The starting design is a 115-residue nanobody set against a peptidase C2 calpain domain-containing protein from Tylenchomorpha, shown here as what may be a single domain.

Target: MWNIKVPYKKSQKEAGEWRGPTAAGCGNDAAKGGREAYFKNPVYHIALEDGSDDNCLLVDLRGPKEYSVGFDLVQVSSFRNRPFERKDSGAFRPGFTFLQLDQVPGGVYALRPMTFVSGQEGPFIIRVQCSCNFSIKKIQ

Starting nanobody: QVQLVESGGALVQPGGSLRLSCAASGFIASINAYRWYRQAPGKEREWVAGMIVRRGLTSYEDSVKGRFTISRDDARNTVYLQMNSLKPEDTAVYYCNVERLGNYWGQGTQVTVSS

Predicted starting complex, target first:
């Protein structure tokens, strides 16, 4: 039940970077650590502070135009013990991608920005917009 | 393997207060959330309050906002529900829920609000 007319109440940008061990890629390269590399990327927690189950959330990721970028979103916990299957931004895209969701339970979510290719260093910007108040915190 | 024991349920008059406790034992490291639910006779179990431990965030069902407060005591591995301004419609069995690699439930404690 997505409604693009629902006003987002808050928007926030968070700058970060892939550098050194955190420029690990999405885990598709067996020679570069395979799936273990996925876990080395930067991680941010987005805390949706409203306990409703119908929050609207827009996340976008912008990085260097020469990098194919992507992210996923994994529930850490919810106020009401509501399930939330892992979501992702789909196919990795040059320089920019996004994920638009509705019916997001209030709670805490882990956001993991990645490049498709391991070893790609550079800055990125995450933007989060939500129908409820929220906070963003870099965890790693 | 988390074990939960609720206590503190009682008969109280409308407008009264009561504090429920839920003591957690067993393997309690890395608890993600504490929650309270209640179930009135003939009704489905409903969420009352929740706490997400890592961020210290709390949220409440609309009918209890301002009257109920969820809190915890880390030293005792206990979560509380302080219930103020109790109403007859708060009568229910109250259940504690703990999330840690799964969901664990207590046996419940009866709260009765009656004249």
């Amino acid at each position: 039940m997505w409604n693009i007319k629902v006003p987002y109440k808050k928007s926030q940008k968070e700058a970060g970077e892939w550098r050194g061990p955190t420029a690990a890629g999405c885990g598709n390269d067996a020679a570069k650590g395979g799936r273990e590399a996925y876990f080395k990327n930067p991680v941010y927690h987005i805390a949706l502070e409203d306990g409703s189950d119908d929050n609207c959330l827009l996340v976008d990721l912008r990085g260097p135009k020469e990098y194919s970028v992507g992210f996923d979103l994994v529930q850490v916990s919810s106020f009401r013990n509501r399930p939330f299957e892992r979501k992702d931004s789909g196919a990795f895209r040059p320089g920019f991608t996004f994920l638009q969701l509705d019916q997001v339970p209030g709670g805490v979510y882990a956001l993991r920005p990645m490049t498709f290719v391991s070893g790609q260093e550079g800055p990125f910007i995450i933007r989060v917009q939500c129908s409820c108040n929220f906070s963003i915190k870099k965890i790693q | 393997q988390v074990q939960l024991v609720e206590s503190g349920g009682a008969l109280v008059q409308p407008g009264g207060s009561l504090r429920l406790s839920c003591a957690a034992s067993g393997f309690i490291a890395s608890i993600n959330a504490y929650r309270w639910y209640r179930q009135a006779p003939g009704k489905e179990r409903e969420w009352v309050a929740g706490m997400i431990v890592r961020r210290g965030l709390t949220s409440y069902e609309d009918s209890v906002k301002g009257r109920f407060t969820i809190s915890r005591d880390d030293a005792r591995n206990t979560v509380y529900l302080q219930m103020n301004s109790l109403k007859p419609e708060d009568t229910a069995v109250y259940y504690c829920n703990v999330e840690r690699l799964g969901n664990y439930w207590g046996q419940g404690t009866q709260v009765t609000v009656s004249s």

Numbering is sequential along each chain, rather than by an antibody scheme. All structures and binding changes here are computed predictions, not observations.

The nanobody sits over the target's S77 to N81, where a strand runs into a loop. Binder R35, Y37 and W47 hydrogen-bond to the backbone there, while E99 and N103 bond to target S77 and N81. In CDR2, I52, L57 and S59 gather around target F79, with R54 and R55 reaching toward target H45 and V108.

## Design 1

I52Q+L57M is expected to weaken binding greatly, and the model cannot place the variant reliably. In CDR2, I52 lay against target S77, S78, F79, G107 and V108, and L57 against F79. A polar glutamine probably suits that largely nonpolar patch poorly, though methionine may contribute. The start remains the working design.

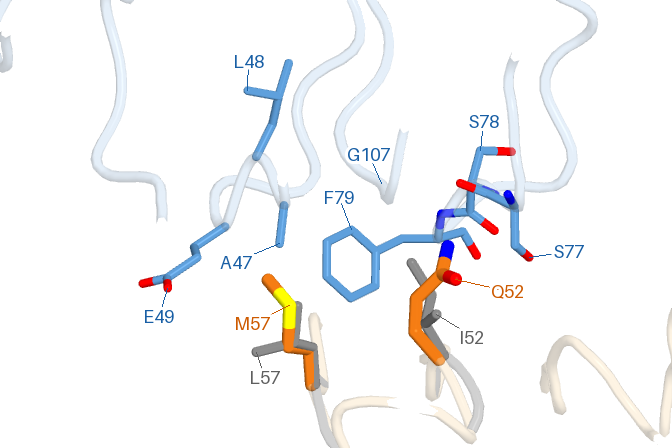
I52Q+L57M near target S77, F79 and G107, with old side chains gray, new ones orange and target residues blue. Throughout, dashed lines are the polar contacts of just the one model drawn; the discussion ignores those that don't recur across predictions.

## Design 2

With N32A+A33S+I52S+N103T, the predicted hold on the target is much looser, and no dependable pose emerges. In CDR1, N32 and A33 only grazed the target around S77. The likelier costs are shrinking I52 to a small polar serine and shortening CDR3's N103, which bonded to target N81. None of the changes is kept.

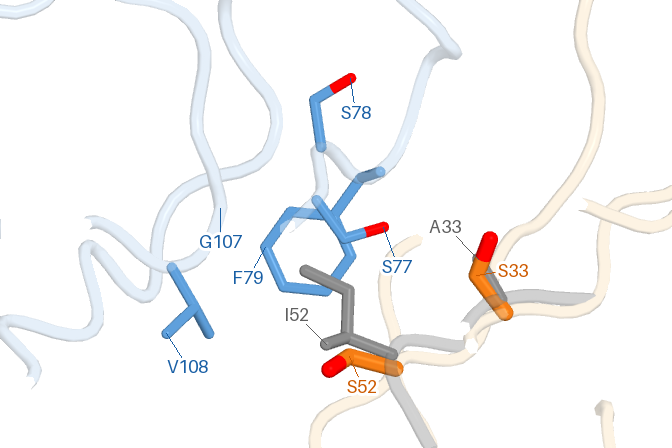
I52S and A33S beside target S77, F79 and V108.

## Design 3

Taken together, R54I+N103Q appears to favor binding in the model. Q103 keeps the hydrogen bond to target N81 and now also rests against it, plausibly thanks to its extra methylene. In CDR2, R54 leaned on target H45, whereas I54 only brushes H45 and V76. Its neighbor R55 gains contact with target K137, although both are positive. Neither change can be credited alone, and the pair becomes the working design.

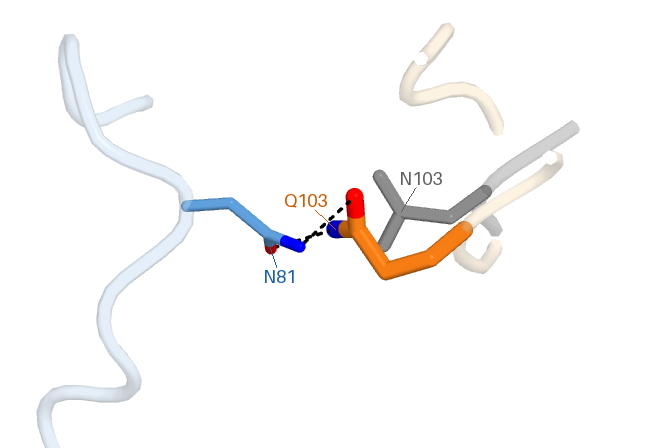
N103Q next to target N81.

## Design 4

One would expect N32I+I54V+R55D+L57Y to bind far more weakly than the working design, and its placement is uncertain. N32 and I54 were peripheral, but R55 lay against target V108 and K137 and bonded to S135, while L57 covered F79. Aspartate would remove the like-charge pairing with K137, yet offers little nonpolar surface to V108. The set is dropped.

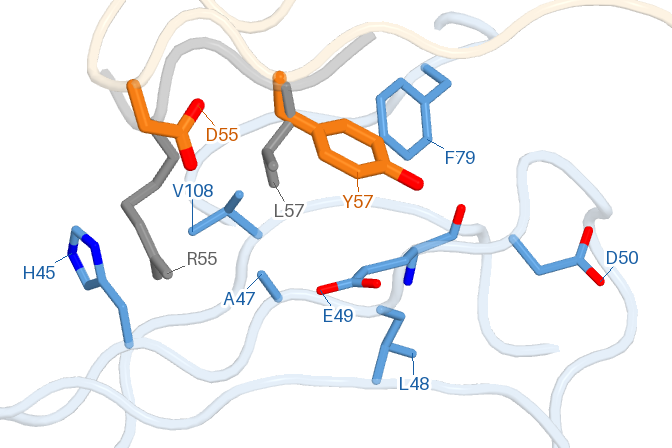
R55D and L57Y near target E49, F79 and V108.

## Design 5

N32K+R55I is expected to weaken binding. K32 stays at the margin, skimming target V76 and S77. I55 keeps contact with target V108 and adds A47, but gives up arginine's bond to S135 and its contact with K137. Elsewhere, binder L57 gains contact with target E49, and framework Y37 loses its bond to the R80 backbone. The lost bonds may outweigh the new packing. The working design stands.

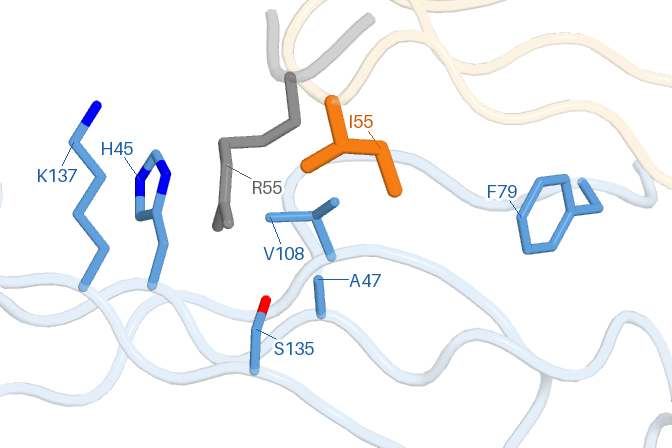
R55I among target A47, V108, S135 and K137.

## Design 6

For R55D+L57Y, the predicted hold is much looser, with no settled pose. This pair is therefore damaging even without design 4's other changes. Aspartate may be too short and polar to replace R55 against target V108, or tyrosine too bulky to replace L57 beside F79. The two cannot be separated, and neither is kept.

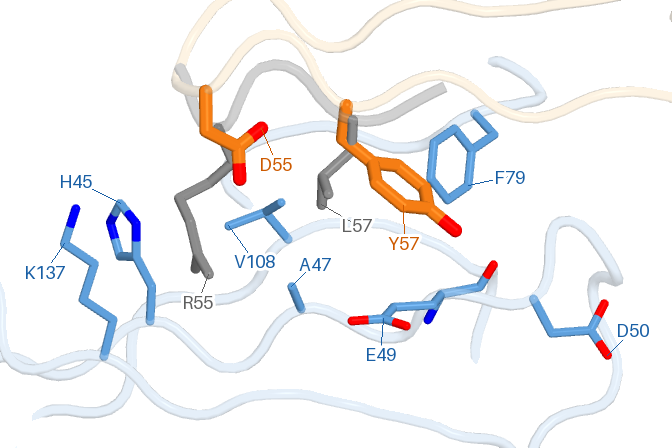
L57Y and R55D near target F79, V108 and K137.

## Design 7

As a group, N32W+R55N+T58F+S59L appears strongly to disfavor binding, and the model finds no convincing pose. Large aromatics replace N32 and T58, which had little contact, and asparagine shortens R55's reach toward target V108 and S135. In CDR2, S59 touched target F79 and bonded to the G51 backbone, a bond leucine's side chain cannot make. The group is set aside.

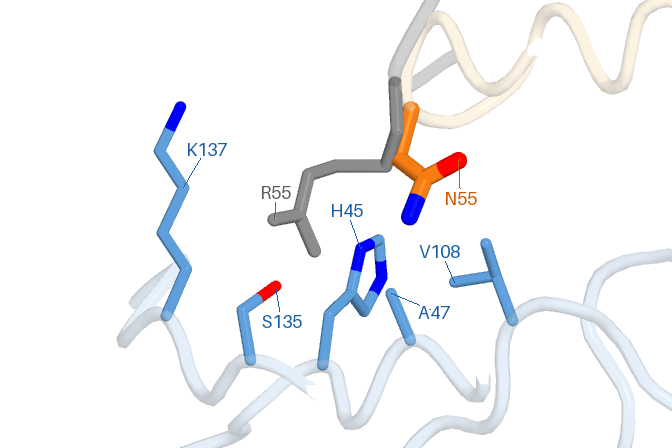
R55N near target V108, S135 and K137.

## Design 8

One would expect R35Y+G50S+R55Q+L57I to bind far more weakly, and no reliable complex is predicted. CDR1's R35 bonded to the backbone of target S78 and F79 and lay along R80 and N81. Tyrosine is unlikely to reproduce arginine's spread of hydrogen-bond donors. The other changes alter CDR2 beside target F79 and V108, so the blame may be shared. Nothing carries forward.

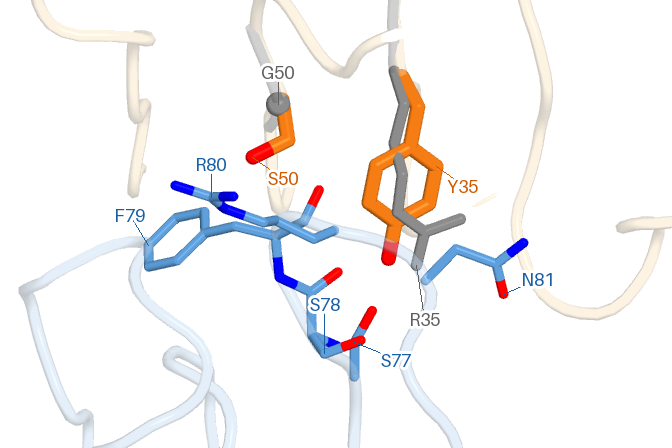
R35Y and G50S beside target S78, F79 and R80.

## Design 9

G50E+L57T+T58Y+S59G is expected to weaken binding sharply, leaving the pose unresolved. All four binder positions border target F79, G50 and T58 only lightly. Glutamate brings charge and bulk near the ring, threonine offers less cover than leucine, and glycine removes the hydroxyl that presumably bonded to target G51. The working design is unchanged.

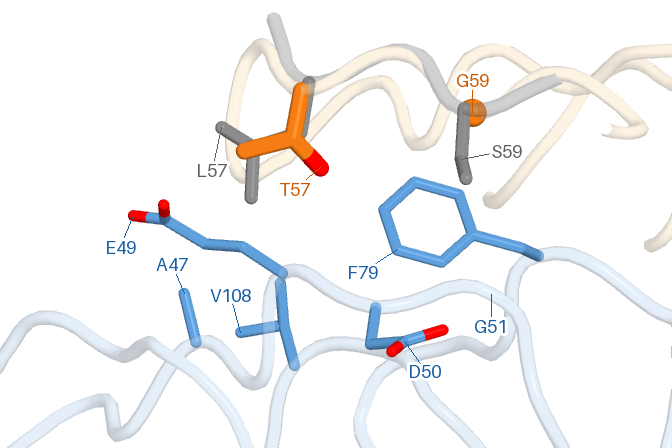
S59G and L57T near target G51 and F79.

## Design 10

With G50M+I52T, the predicted hold is again much looser, and the nanobody has no clear placement. Threonine keeps isoleucine's branching but presents less hydrocarbon to target F79 and V108. Methionine may also crowd F79, which binder G50 just touched. Both are discarded.

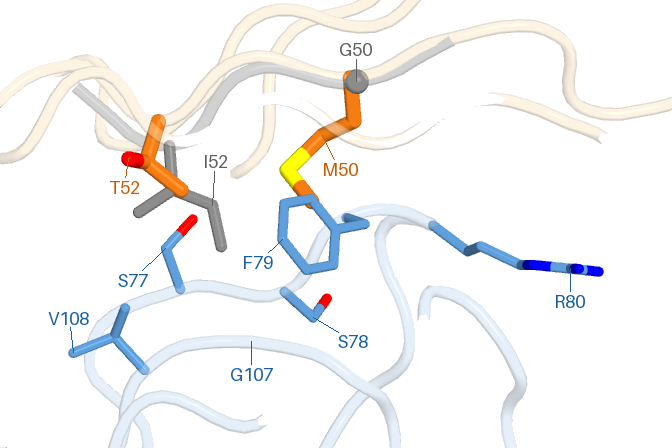
I52T and G50M around target F79 and V108.

## Design 11

Taken together, R35G+I52V+L57S+T58V appears strongly to disfavor binding, with no trustworthy pose computed. Glycine removes the arginine side chain that ran along target S78 to N81, while I52V and L57S trim the cover over F79. T58 was marginal. These losses obscure whether valine alone would serve at 52, and the set is dropped.

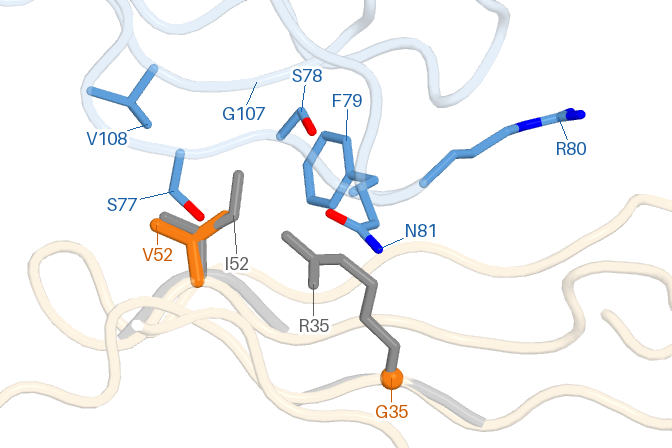
I52V and R35G along target S77 to N81.

## Design 12

One would expect G50F+I54L to bind far more weakly, and its pose is indeterminate. Binder G50 only skimmed target F79, and I54 only skimmed H45 and V76, so lost contacts explain little. Leucine is a mild substitution, which makes crowding by the new ring at 50 the likelier cause. Neither is retained.

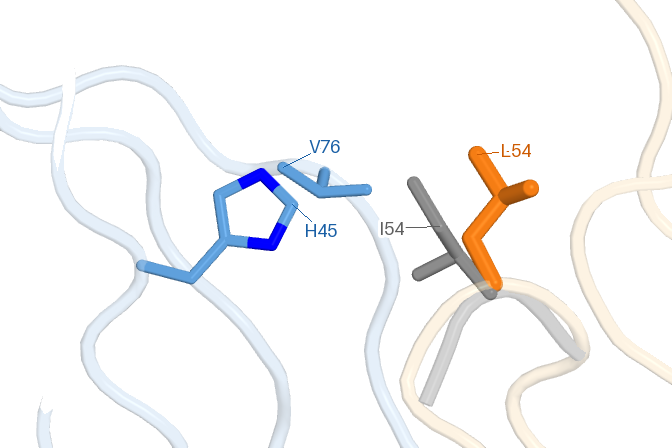
I54L near target H45 and V76.

## Design 13

N32K+R55I+L57K+R100G is expected to improve binding. K32 only grazes target V76. I55 again trades the S135 bond and the like-charge contact with K137 for packing against A47 and V108, and binder I54 now reaches V108 too. K57 keeps leucine's contact with target F79, presumably through its hydrocarbon stem. Q103 stops resting against target N81 but keeps its hydrogen bond. CDR3 position 100 has no lasting contact before or after.

N32K+R55I was predicted to be unfavorable in design 5, so L57K, R100G or both make the difference. Binder Y37 keeps its bond this time, and K57 might suit the nearby acidic E49 of the target, but no salt bridge is seen and the contacts do not settle the cause. This becomes the working design.

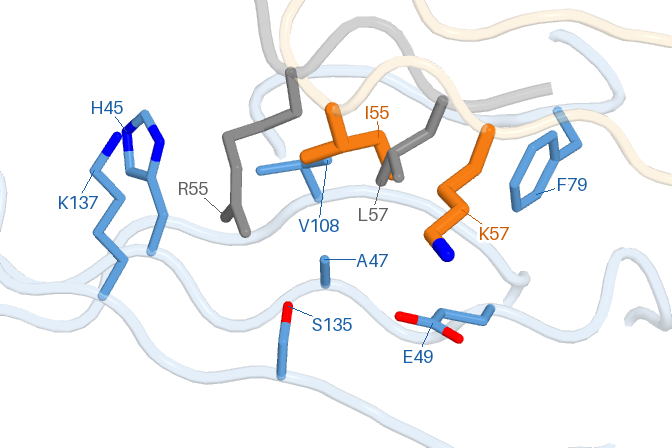
R55I and L57K near target A47, F79 and V108.

## Design 14

For I52F+S59L, the predicted hold is much looser, and the pose is in doubt. Phenylalanine is nonpolar but may be too large for I52's place against target F79 and V108. Leucine again removes the serine that bonded to target G51. The pair is not kept.

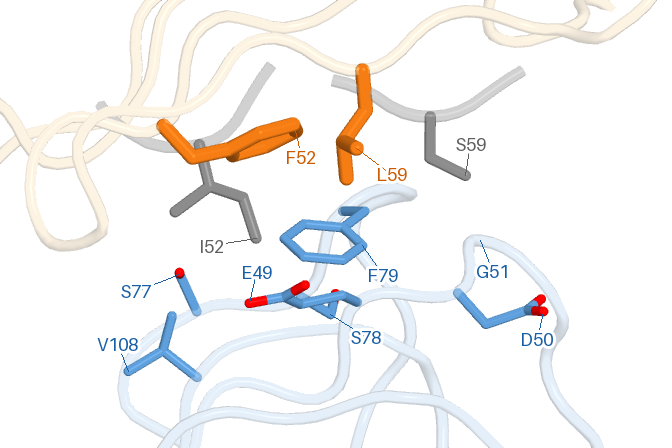
I52F and S59L near target G51, F79 and V108.

## Design 15

As a set, R35D+M51I+I52Y+S59T appears strongly to disfavor binding, and the model cannot seat it reliably. Aspartate cannot donate hydrogen bonds to the target's S78 and F79 backbone as R35 did, and tyrosine may overfill position 52. Binder M51 only brushed target F79, and threonine retains S59's hydroxyl, so those changes look milder. The working design stays.

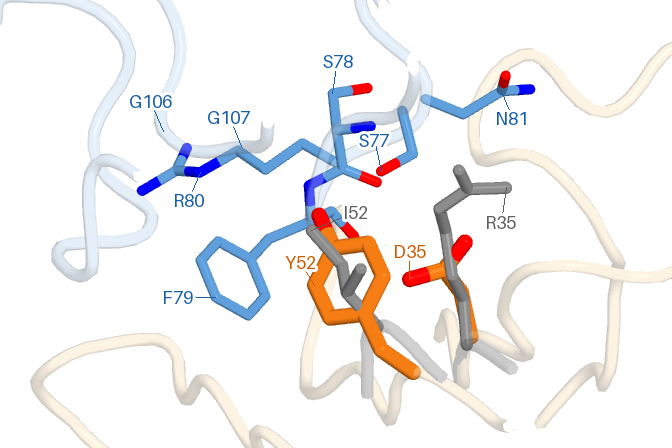
I52Y and R35D along target S77 to N81.

## What the target wants

The best overall is design 13, carrying N32K+R54I+R55I+L57K+R100G+N103Q. It is predicted to bind far better than the start, with a confidently modelled interface.

Final nanobody: QVQLVESGGALVQPGGSLRLSCAASGFIASIKAYRWYRQAPGKEREWVAGMIVIIGKTSYEDSVKGRFTISRDDARNTVYLQMNSLKPEDTAVYYCNVEGLGQYWGQGTQVTVSS

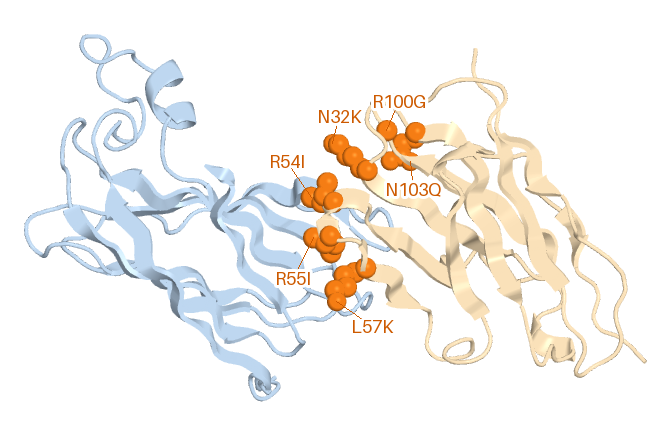
The final complex, with the target pale blue, the binder pale orange and side chains that differ from the start as orange spheres.

The predictions favor a binder that hydrogen-bonds to the target's S78 to R80 backbone through R35, Y37 and W47, and surrounds F79 with W47, I52, a long side chain at 57 and a small hydroxyl at 59 that reaches target G51. At the edges, they favor glutamine at 103 for target N81, and isoleucines at 54 and 55 against V108, the latter only in the company of L57K+R100G.

They argue against replacing binder R35, I52 or S59, adding a side chain at G50, or putting aspartate, asparagine or glutamine at 55. Every design that did so is predicted to bind much more weakly, though each carried several changes, so these preferences remain inferences.